Engineer: The target is ribonuclease H from Idiomarina loihiensis: MSNSKTVHLYTDGSCLGNPGPGGYGAVLEYGKHHKELSQGYRLTTNNRMEMLATIAGLRELKRSCHVILTTDSQYVKQGVEQWMHRWKQNGWRTSARKAVKNKDLWQQLDEEVNRHKVEWKWIKGHSGHKQNERCDELARDAATREPMLEDEGFGGE

The starting nanobody, numbered sequentially along its chain, is: QVQLVESGGGSVQAGGSLRLSCAASGRTDSIDWMAWFRQAPGKERENVAVIFIRKDKIYYAESVKGRFTISRDNAKNTVYLQMNSLKPEDTAVYYCAAIGLEERDGGRVLATLYWGQGTQVTVSS

Predicted starting complex, target first:
């Protein structure tokens, strides 16, 4: 029997002024299916938009999937592959006993990643990947139009 | 449609204080938040403080918490930045910024970022 088909998830975030108005874009591809996601936020950061792109893309999948996730975000990749293991063991605290920055989104991302078999693909920004270029367009466009949400977890430091 | 004019910049000794003002005019009813950014020579522009006009919410960059206070005068559409305990590293051009929400054709709403001209703050040791 052949393996089940793989879902490809492409993500990008954008933020003007950082912090400032921002948005995320995500593209899901599965067989012949193609879906685009985007959302704008009135005040946020680039890292938070990159995290939300990943969260939203994975959350769109209703059941456990094998996901090849392509991103140019070292912040997201390193958090998922390296930092979160330690944070989950120490109660989401830095060595200085402060809450981990962006804890709210790291916890959401952890939940979504654990629902799936995620294979991370790191790329350089603007390296000619059509789907990531589309995500960048979606992210920048979302940063300028309604509905723009409030990033409730931004500014709590 | 939104115009921002800063004032209050100048030179001060370390430990001193300055108060910046930003007056908004034009389509001020569209403003969602106003902010102060700064740019030191050779560095990228960074956010300093944000105040939401329609919500009771304020943000400060970590480097200025406890020293700087953002406030507003609703009647004058003016935002202030009170800067206390100034340090040489606070030397920068300070910019007022605002996000305006404007309705476009088809019922879409666009968020436009507006900038003032900037005002120089110099803190000598």
């Amino acid at each position: 029997m052949s393996n089940s088909k793989t879902v490809h998830l492409y993500t990008d975030g954008s933020c003007l002024g950082n912090p400032g108005p921002g948005g995320y874009g995500a593209v899901l591809e599965y067989g012949k299916h193609h879906k685009e996601l985007s959302q704008g936020y009135r005040l946020t950061t680039n890292n938070r938009m990159e995290m939300l792109a990943t969260i939203a893309g994975l959350r769109e999948l209703k059941r456990s999937c094998h996901v090849i996730l392509t991103t140019d975000s070292q912040y997201v990749k390193q958090g998922v592959e390296q930092w979160m293991h330690r944070w989950k063991q120490n109660g989401w605290r830095t060595s200085a006993r402060k809450a981990v920055k962006n804890k709210d989104l790291w916890q959401q991302l952890d939940e979504e990643v654990n629902r799936h078999k995620v294979e991370w693909k790191w790329i350089k920004g603007h390296s000619g990947h059509k789907q990531n270029e589309r995500c960048d367009e979606l992210a920048r466009d979302a940063a300028t139009r309604e509905p723009m949400l409030e990033d409730e977890g931004f500014g709590g430091e | 449609q939104v115009q921002l004019v800063e004032s209050g910049g100048g030179s001060v000794q370390a430990g001193g204080s300055l108060r910046l003002s930003c007056a908004a005019s034009g389509r001020t009813d569209s403003i969602d938040w106003m902010a102060w950014f700064r740019q030191a020579p050779g560095k990228e522009r960074e956010n300093v403080a944000v105040i939401f006009i329609r919500k009771d919410k304020i943000y400060y960059a970590e480097s200025v918490k406890g020293r700087f206070t953002i406030s507003r005068d609703n009647a004058k559409n003016t935002v202030y930045l009170q800067m206390n305990s100034l340090k040489p590293e606070d030397t920068a051009v300070y910019y007022c910024a605002a996000i305006g929400l404007e309705e476009r054709d088809g019922g879409r709403v666009l968020a436009t970022l507006y900038w003032g001209q900037g005002t120089q703050v110099t803190v000598s040791s």

Analyst: However plausible they look, the structures and binding effects here are computed, not measured.

Engineer: What happens with Phe52Ile, in the binder's CDR2?

Analyst: Predicted binding is much stronger, and this becomes the working design. Both side chains rest against target Leu43, but binder Asn47 gains a hydrogen bond to the backbone of target Pro19, and binder Lys55 a salt bridge to target Glu152. The smaller isoleucine may keep the hydrophobic contact while letting its neighbours settle closer.

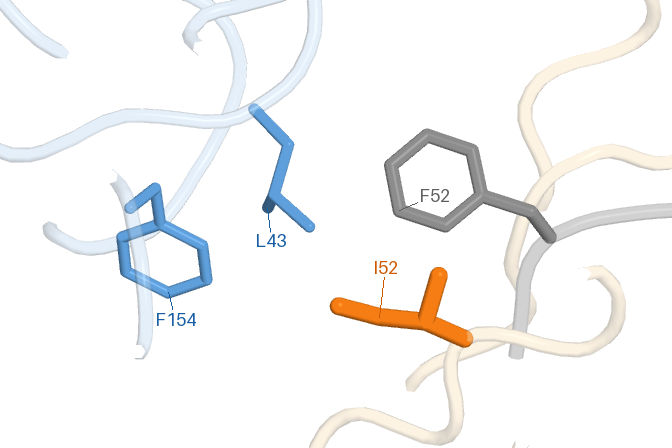
Phe52Ile is shown with target Leu43 and Phe154, the old side chain gray, the new one orange and target residues blue. Dashes in these pictures mark polar contacts in a single prediction; the description keeps to bonds found in a majority of the models.

Engineer: How about Ile99Val, Val109Tyr and Thr112Tyr in CDR3?

Analyst: That scores far below the working design. Position 99 moves from target Arg42 to Pro21, and Tyr109 meets target Arg145, but Tyr112 loses threonine's hydrogen bond to target Glu146. The binder shifts, making some new packing while giving up the bonds gained in the first step. Those polar losses may outweigh the packing.

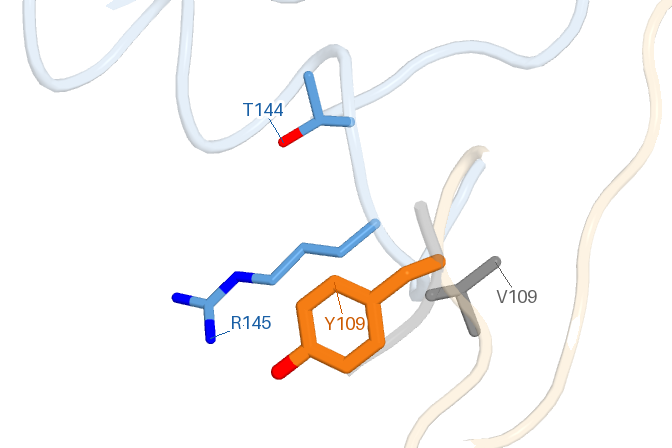
Val109Tyr is shown with target Thr144 and Arg145.

Engineer: And Val109Tyr with Leu110Thr?

Analyst: Predicted binding is greatly reduced. Leu110 lies against target Glu146 and Pro147, whereas the shorter threonine finds no lasting partner. Tyr109, like the valine, only grazes the target, and binder Asn47 loses its hydrogen bond to target Pro19. Nothing appears to compensate.

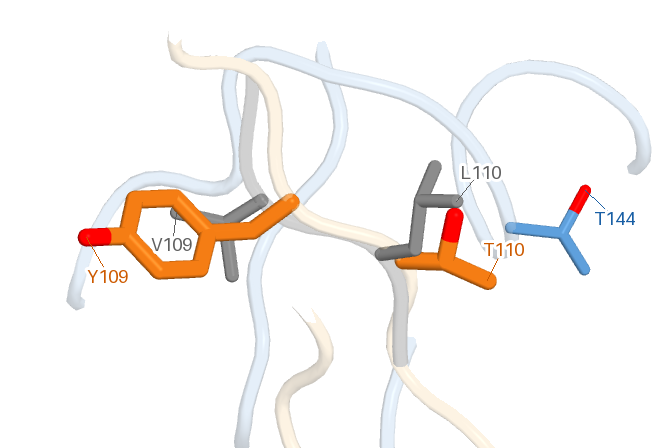
Leu110Thr and Val109Tyr appear with target Thr144.

Engineer: What if Leu110Thr is paired with Arg108Gly?

Analyst: The pair scores far below the working design. Arg108 has no stable target contact to lose, while Leu110 does. The variant cannot be placed reliably on the target, so its new contacts are unknown.

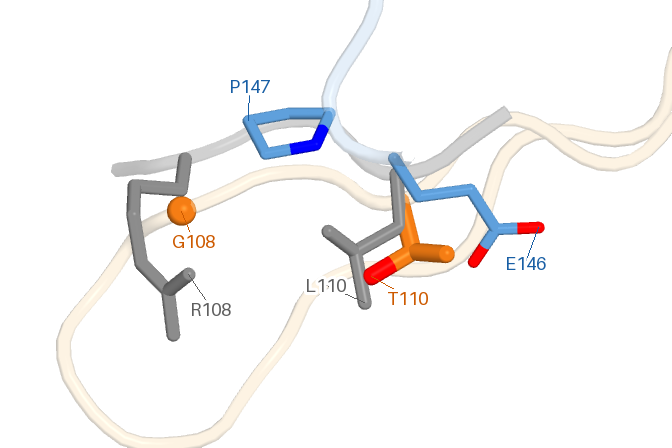
Leu110Thr and Arg108Gly are drawn with target Glu146 and Pro147.

Engineer: What do Lys57Arg in CDR2 and Leu113Ala in CDR3 do?

Analyst: They make predicted binding much weaker. Lys57 has no steady partner, but Leu113 sits against target Pro21, which alanine may be too short to reach. That is an inference, since the variant's placement is uncertain and the substitutions come together.

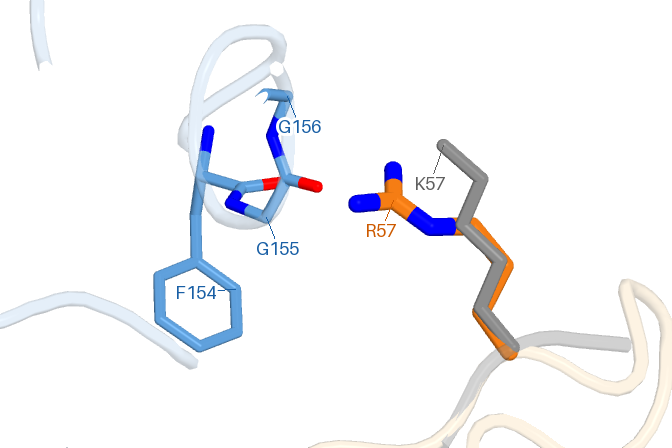
Lys57Arg is shown with target Phe154, Gly155 and Gly156.

Engineer: How does a step with Ile99Leu, Gly100Ala and Val109Tyr fare?

Analyst: Predicted binding is essentially unchanged, so the working design still carries only Phe52Ile. Leu99 reaches target Pro21 as well as Arg42, Tyr109 forms a backbone-to-backbone hydrogen bond with target Glu146, and position 100 still has no steady contact. As the binder shifts, its Tyr59 leaves target Pro19 and gains contacts with Phe154 and Gly155, while its Asn47 loses hydrogen bonds to target Gly17 and Pro19. Gains and losses seem to cancel.

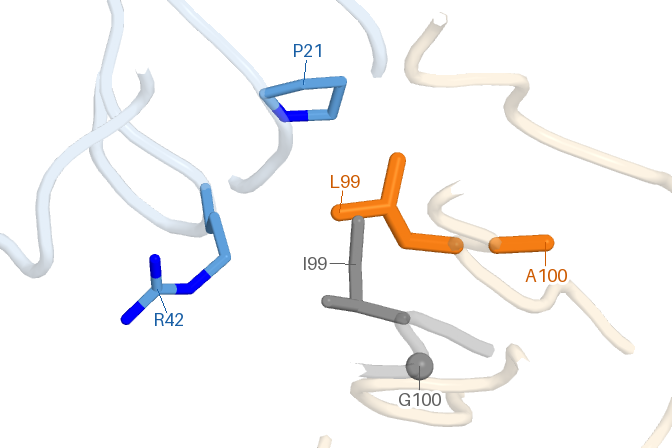
Ile99Leu and Gly100Ala appear with target Pro21 and Arg42.

Engineer: What about Lys55Tyr in CDR2, with Leu101Asp and Ala111Arg in CDR3?

Analyst: Predicted binding is reduced. The binder sits differently, with Tyr55 against target Arg42 and hydrogen-bonded to Glu146, in place of lysine's salt bridges to Glu150 and Glu152. Asp101 loses leucine's packing with target Arg42 and, despite its charge, forms no salt bridge there. Position 111 trades target Arg42 and Met148 for Thr144. Lost charge pairing and nonpolar contact could both contribute.

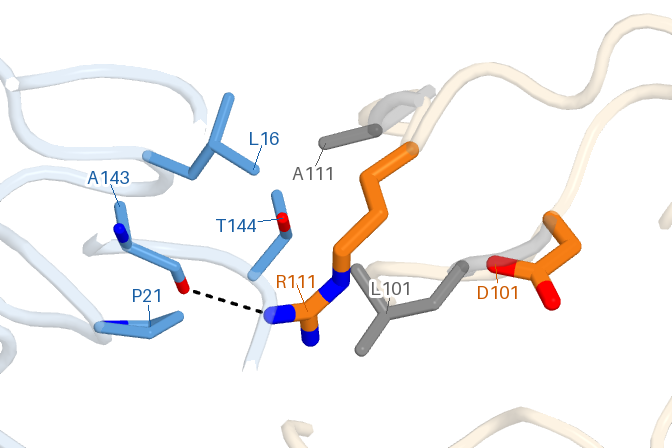
Ala111Arg and Leu101Asp are drawn with target Leu16, Pro21, Ala143 and Thr144.

Engineer: And Gly100Ala, Val109Tyr and Leu110Ser together?

Analyst: This scores far below the working design. Serine removes the leucine side chain that meets target Glu146 and Pro147, but with no trustworthy model of the complex, the contacts cannot say which substitution matters.

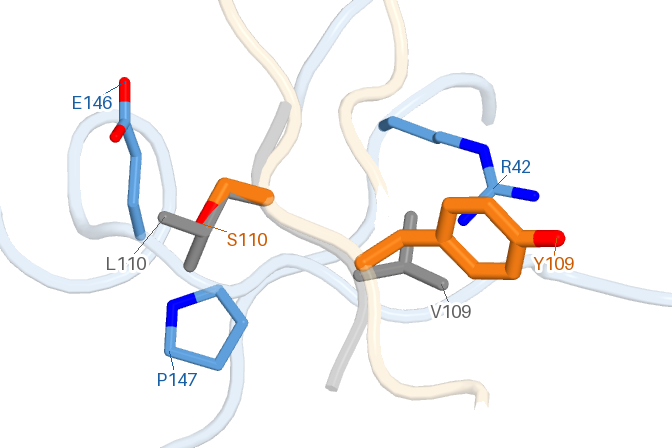
Val109Tyr and Leu110Ser are shown with target Arg42, Glu146 and Pro147.

Engineer: Back in CDR2, what comes of Ile52Pro with Lys57Arg?

Analyst: Much weaker predicted binding, with no dependable placement. Ile52 lies against target Leu43. Proline restricts the backbone and lacks an amide hydrogen, so it may distort the strand presenting that contact, though its effect is not isolated.

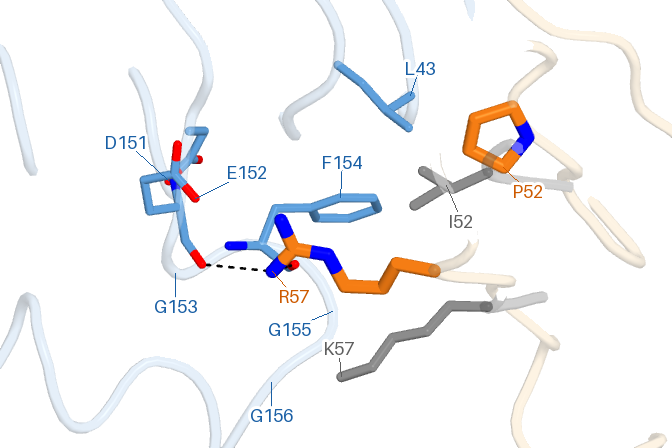
Lys57Arg and Ile52Pro appear with target Leu43 and the stretch from Asp151 to Gly156.

Engineer: What does Val109Tyr do alone?

Analyst: It greatly reduces predicted binding. Valine only brushes target Arg42, Pro147 and Met148, and the variant has no reliable position on the target. Perhaps the bulky ring is hard to accommodate with the rest of this loop unchanged.

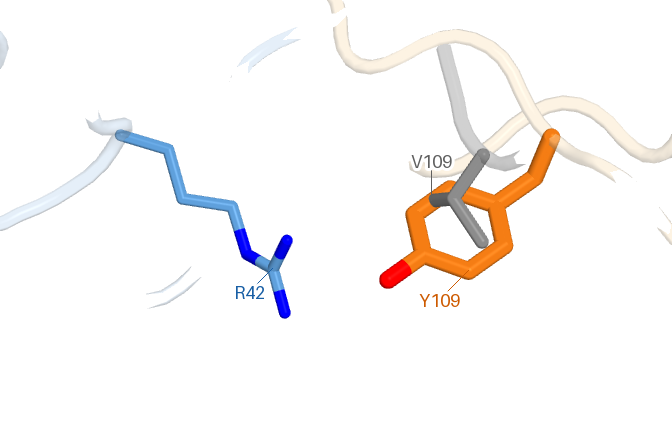
Val109Tyr is drawn with target Arg42.

Engineer: How about Asp32Glu in CDR1, with Tyr59Phe and Leu113Met?

Analyst: Predicted binding is far weaker. Asp32 forms a salt bridge with target Arg42, while Tyr59 and Leu113 rest on target Pro19 and Pro21 respectively. The substitutions look conservative, but they alter reach, remove a hydroxyl and add flexibility. The modelled complex is too uncertain to show which is costly.

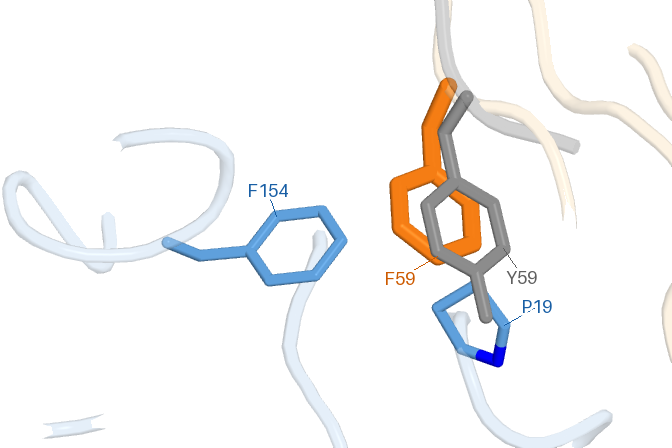
Tyr59Phe is shown with target Pro19 and Phe154.

Engineer: And Leu110Thr by itself?

Analyst: It scores far below the working design and cannot be placed with confidence. In this version of the loop, leucine's contact with target Glu146 and Pro147 may provide support that a short, beta-branched threonine cannot.

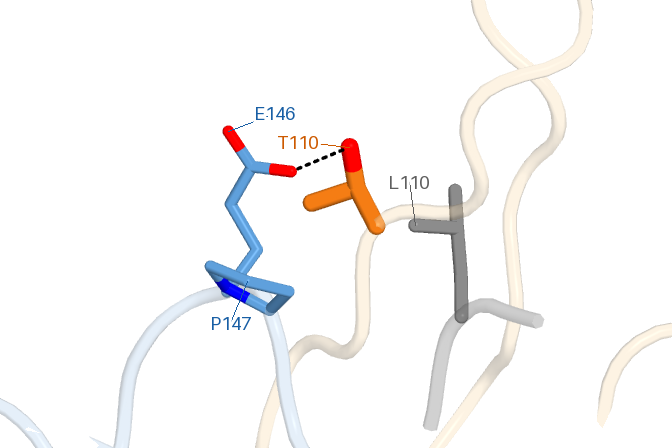
Leu110Thr appears with target Glu146 and Pro147.

Engineer: What about Arg108Gly by itself?

Analyst: Predicted binding is sharply reduced. Neither residue holds a steady target contact, and the only loss is binder Ala111's packing against target Arg42, so contacts hardly explain the size of the drop. Glycine might make CDR3 too flexible.

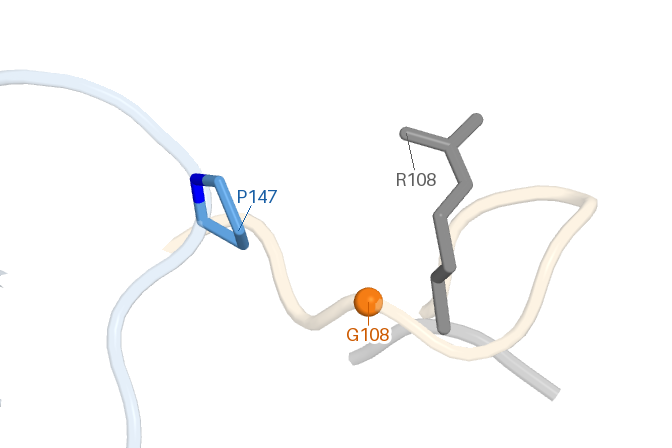
Arg108Gly is drawn with target Pro147.

Engineer: How do Ile99Leu, Val109Tyr and Leu110Ser fare together?

Analyst: Predicted binding is improved, and all three join Phe52Ile in the working design. Leu99 spans target Pro21 and Arg42, while Ser110 gives up leucine's packing and just skims target Thr144. The binder shifts, and its Tyr109 and Ala111 form backbone-to-backbone hydrogen bonds with target Glu146 and Thr144 respectively. Binder Trp33 gains target Gly20, binder Tyr59 exchanges target Pro19 for Gly155, and binder Asn47 loses its hydrogen bonds to target Gly17 and Pro19.

Context matters here. Val109Tyr scores far below the earlier working design alone or with Gly100Ala and Leu110Ser, and about level with it alongside Ile99Leu and Gly100Ala. The present combination may let CDR3 lie along the target backbone, so no single substitution earns the credit.

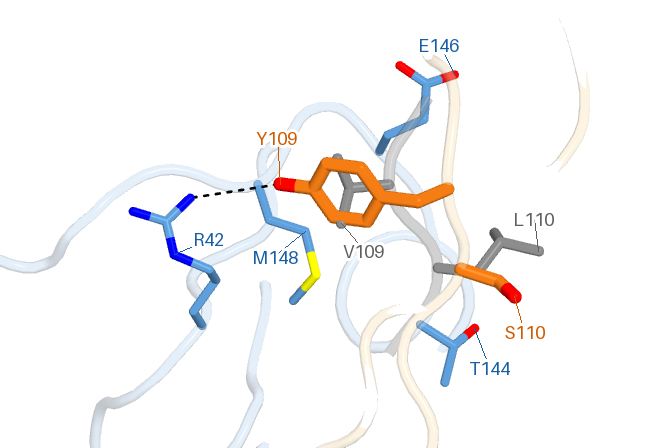
Val109Tyr and Leu110Ser appear with target Arg42, Thr144, Glu146 and Met148.

Engineer: From there, what do Asp32Tyr and Lys57Arg do?

Analyst: Predicted binding is stronger, and both are kept. Asp32 by now scarcely reaches target Arg42, whereas tyrosine lies against Arg42 and Glu150 and hydrogen-bonds to the latter. Arg57 forms a salt bridge with target Glu152, where lysine had no steady partner. Binder Tyr59 gains contact with target Leu43. Binder Arg54 loses a salt bridge to target Glu150, but also a probably repulsive approach to Arg42. Either substitution, or both, could be responsible.

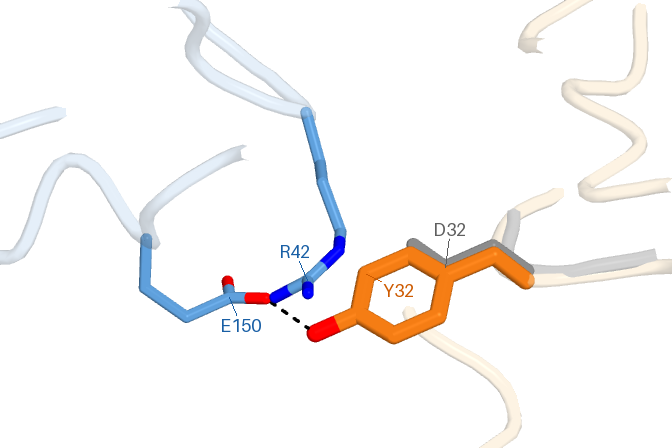
Asp32Tyr is shown with target Arg42 and Glu150.

Engineer: Which design is best overall?

Analyst: The one carrying Asp32Tyr, Phe52Ile, Lys57Arg, Ile99Leu, Val109Tyr and Leu110Ser. It scores far above the start, with a confidently predicted interface: QVQLVESGGGSVQAGGSLRLSCAASGRTDSIYWMAWFRQAPGKERENVAVIIIRKDRIYYAESVKGRFTISRDNAKNTVYLQMNSLKPEDTAVYYCAALGLEERDGGRYSATLYWGQGTQVTVSS

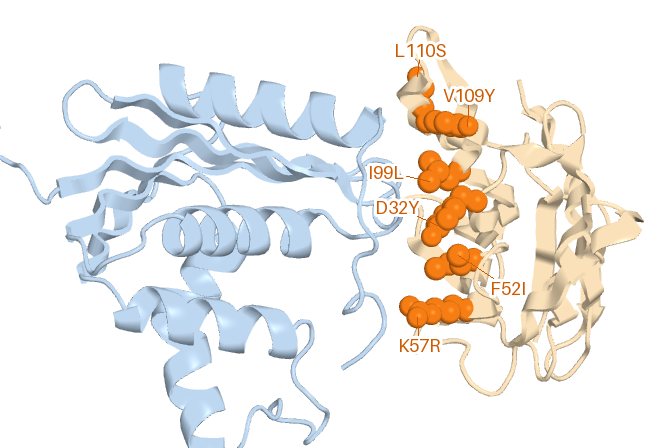
The whole final complex has the target in pale blue, the binder in pale orange and side chains that differ from the start as orange spheres.

Engineer: So what does this target want from a binder?

Analyst: The predictions favor hydrophobic cover for target Leu43, supplied by binder Trp33, Val50, Ile52 and Tyr59, with isoleucine clearly preferred to phenylalanine at 52. The target loop from Leu16 to Pro21 takes mostly nonpolar partners too, including binder Phe37, Leu99 and Leu113. Target Glu150 and Glu152 appear to suit a hydrogen-bonding aromatic at binder position 32 and a long, positive side chain at 57. Along target Thr144 to Glu146, the predictions favor backbone pairing from binder positions 109 and 111, seen with Leu99, Tyr109 and Ser110 together.

They disfavor Val109Tyr or Leu110Thr alone, and Arg108Gly even though that arginine has no steady target contact. Proline at 52, aspartate at 101 and alanine at 113 are also suspect, though each appears only alongside other substitutions.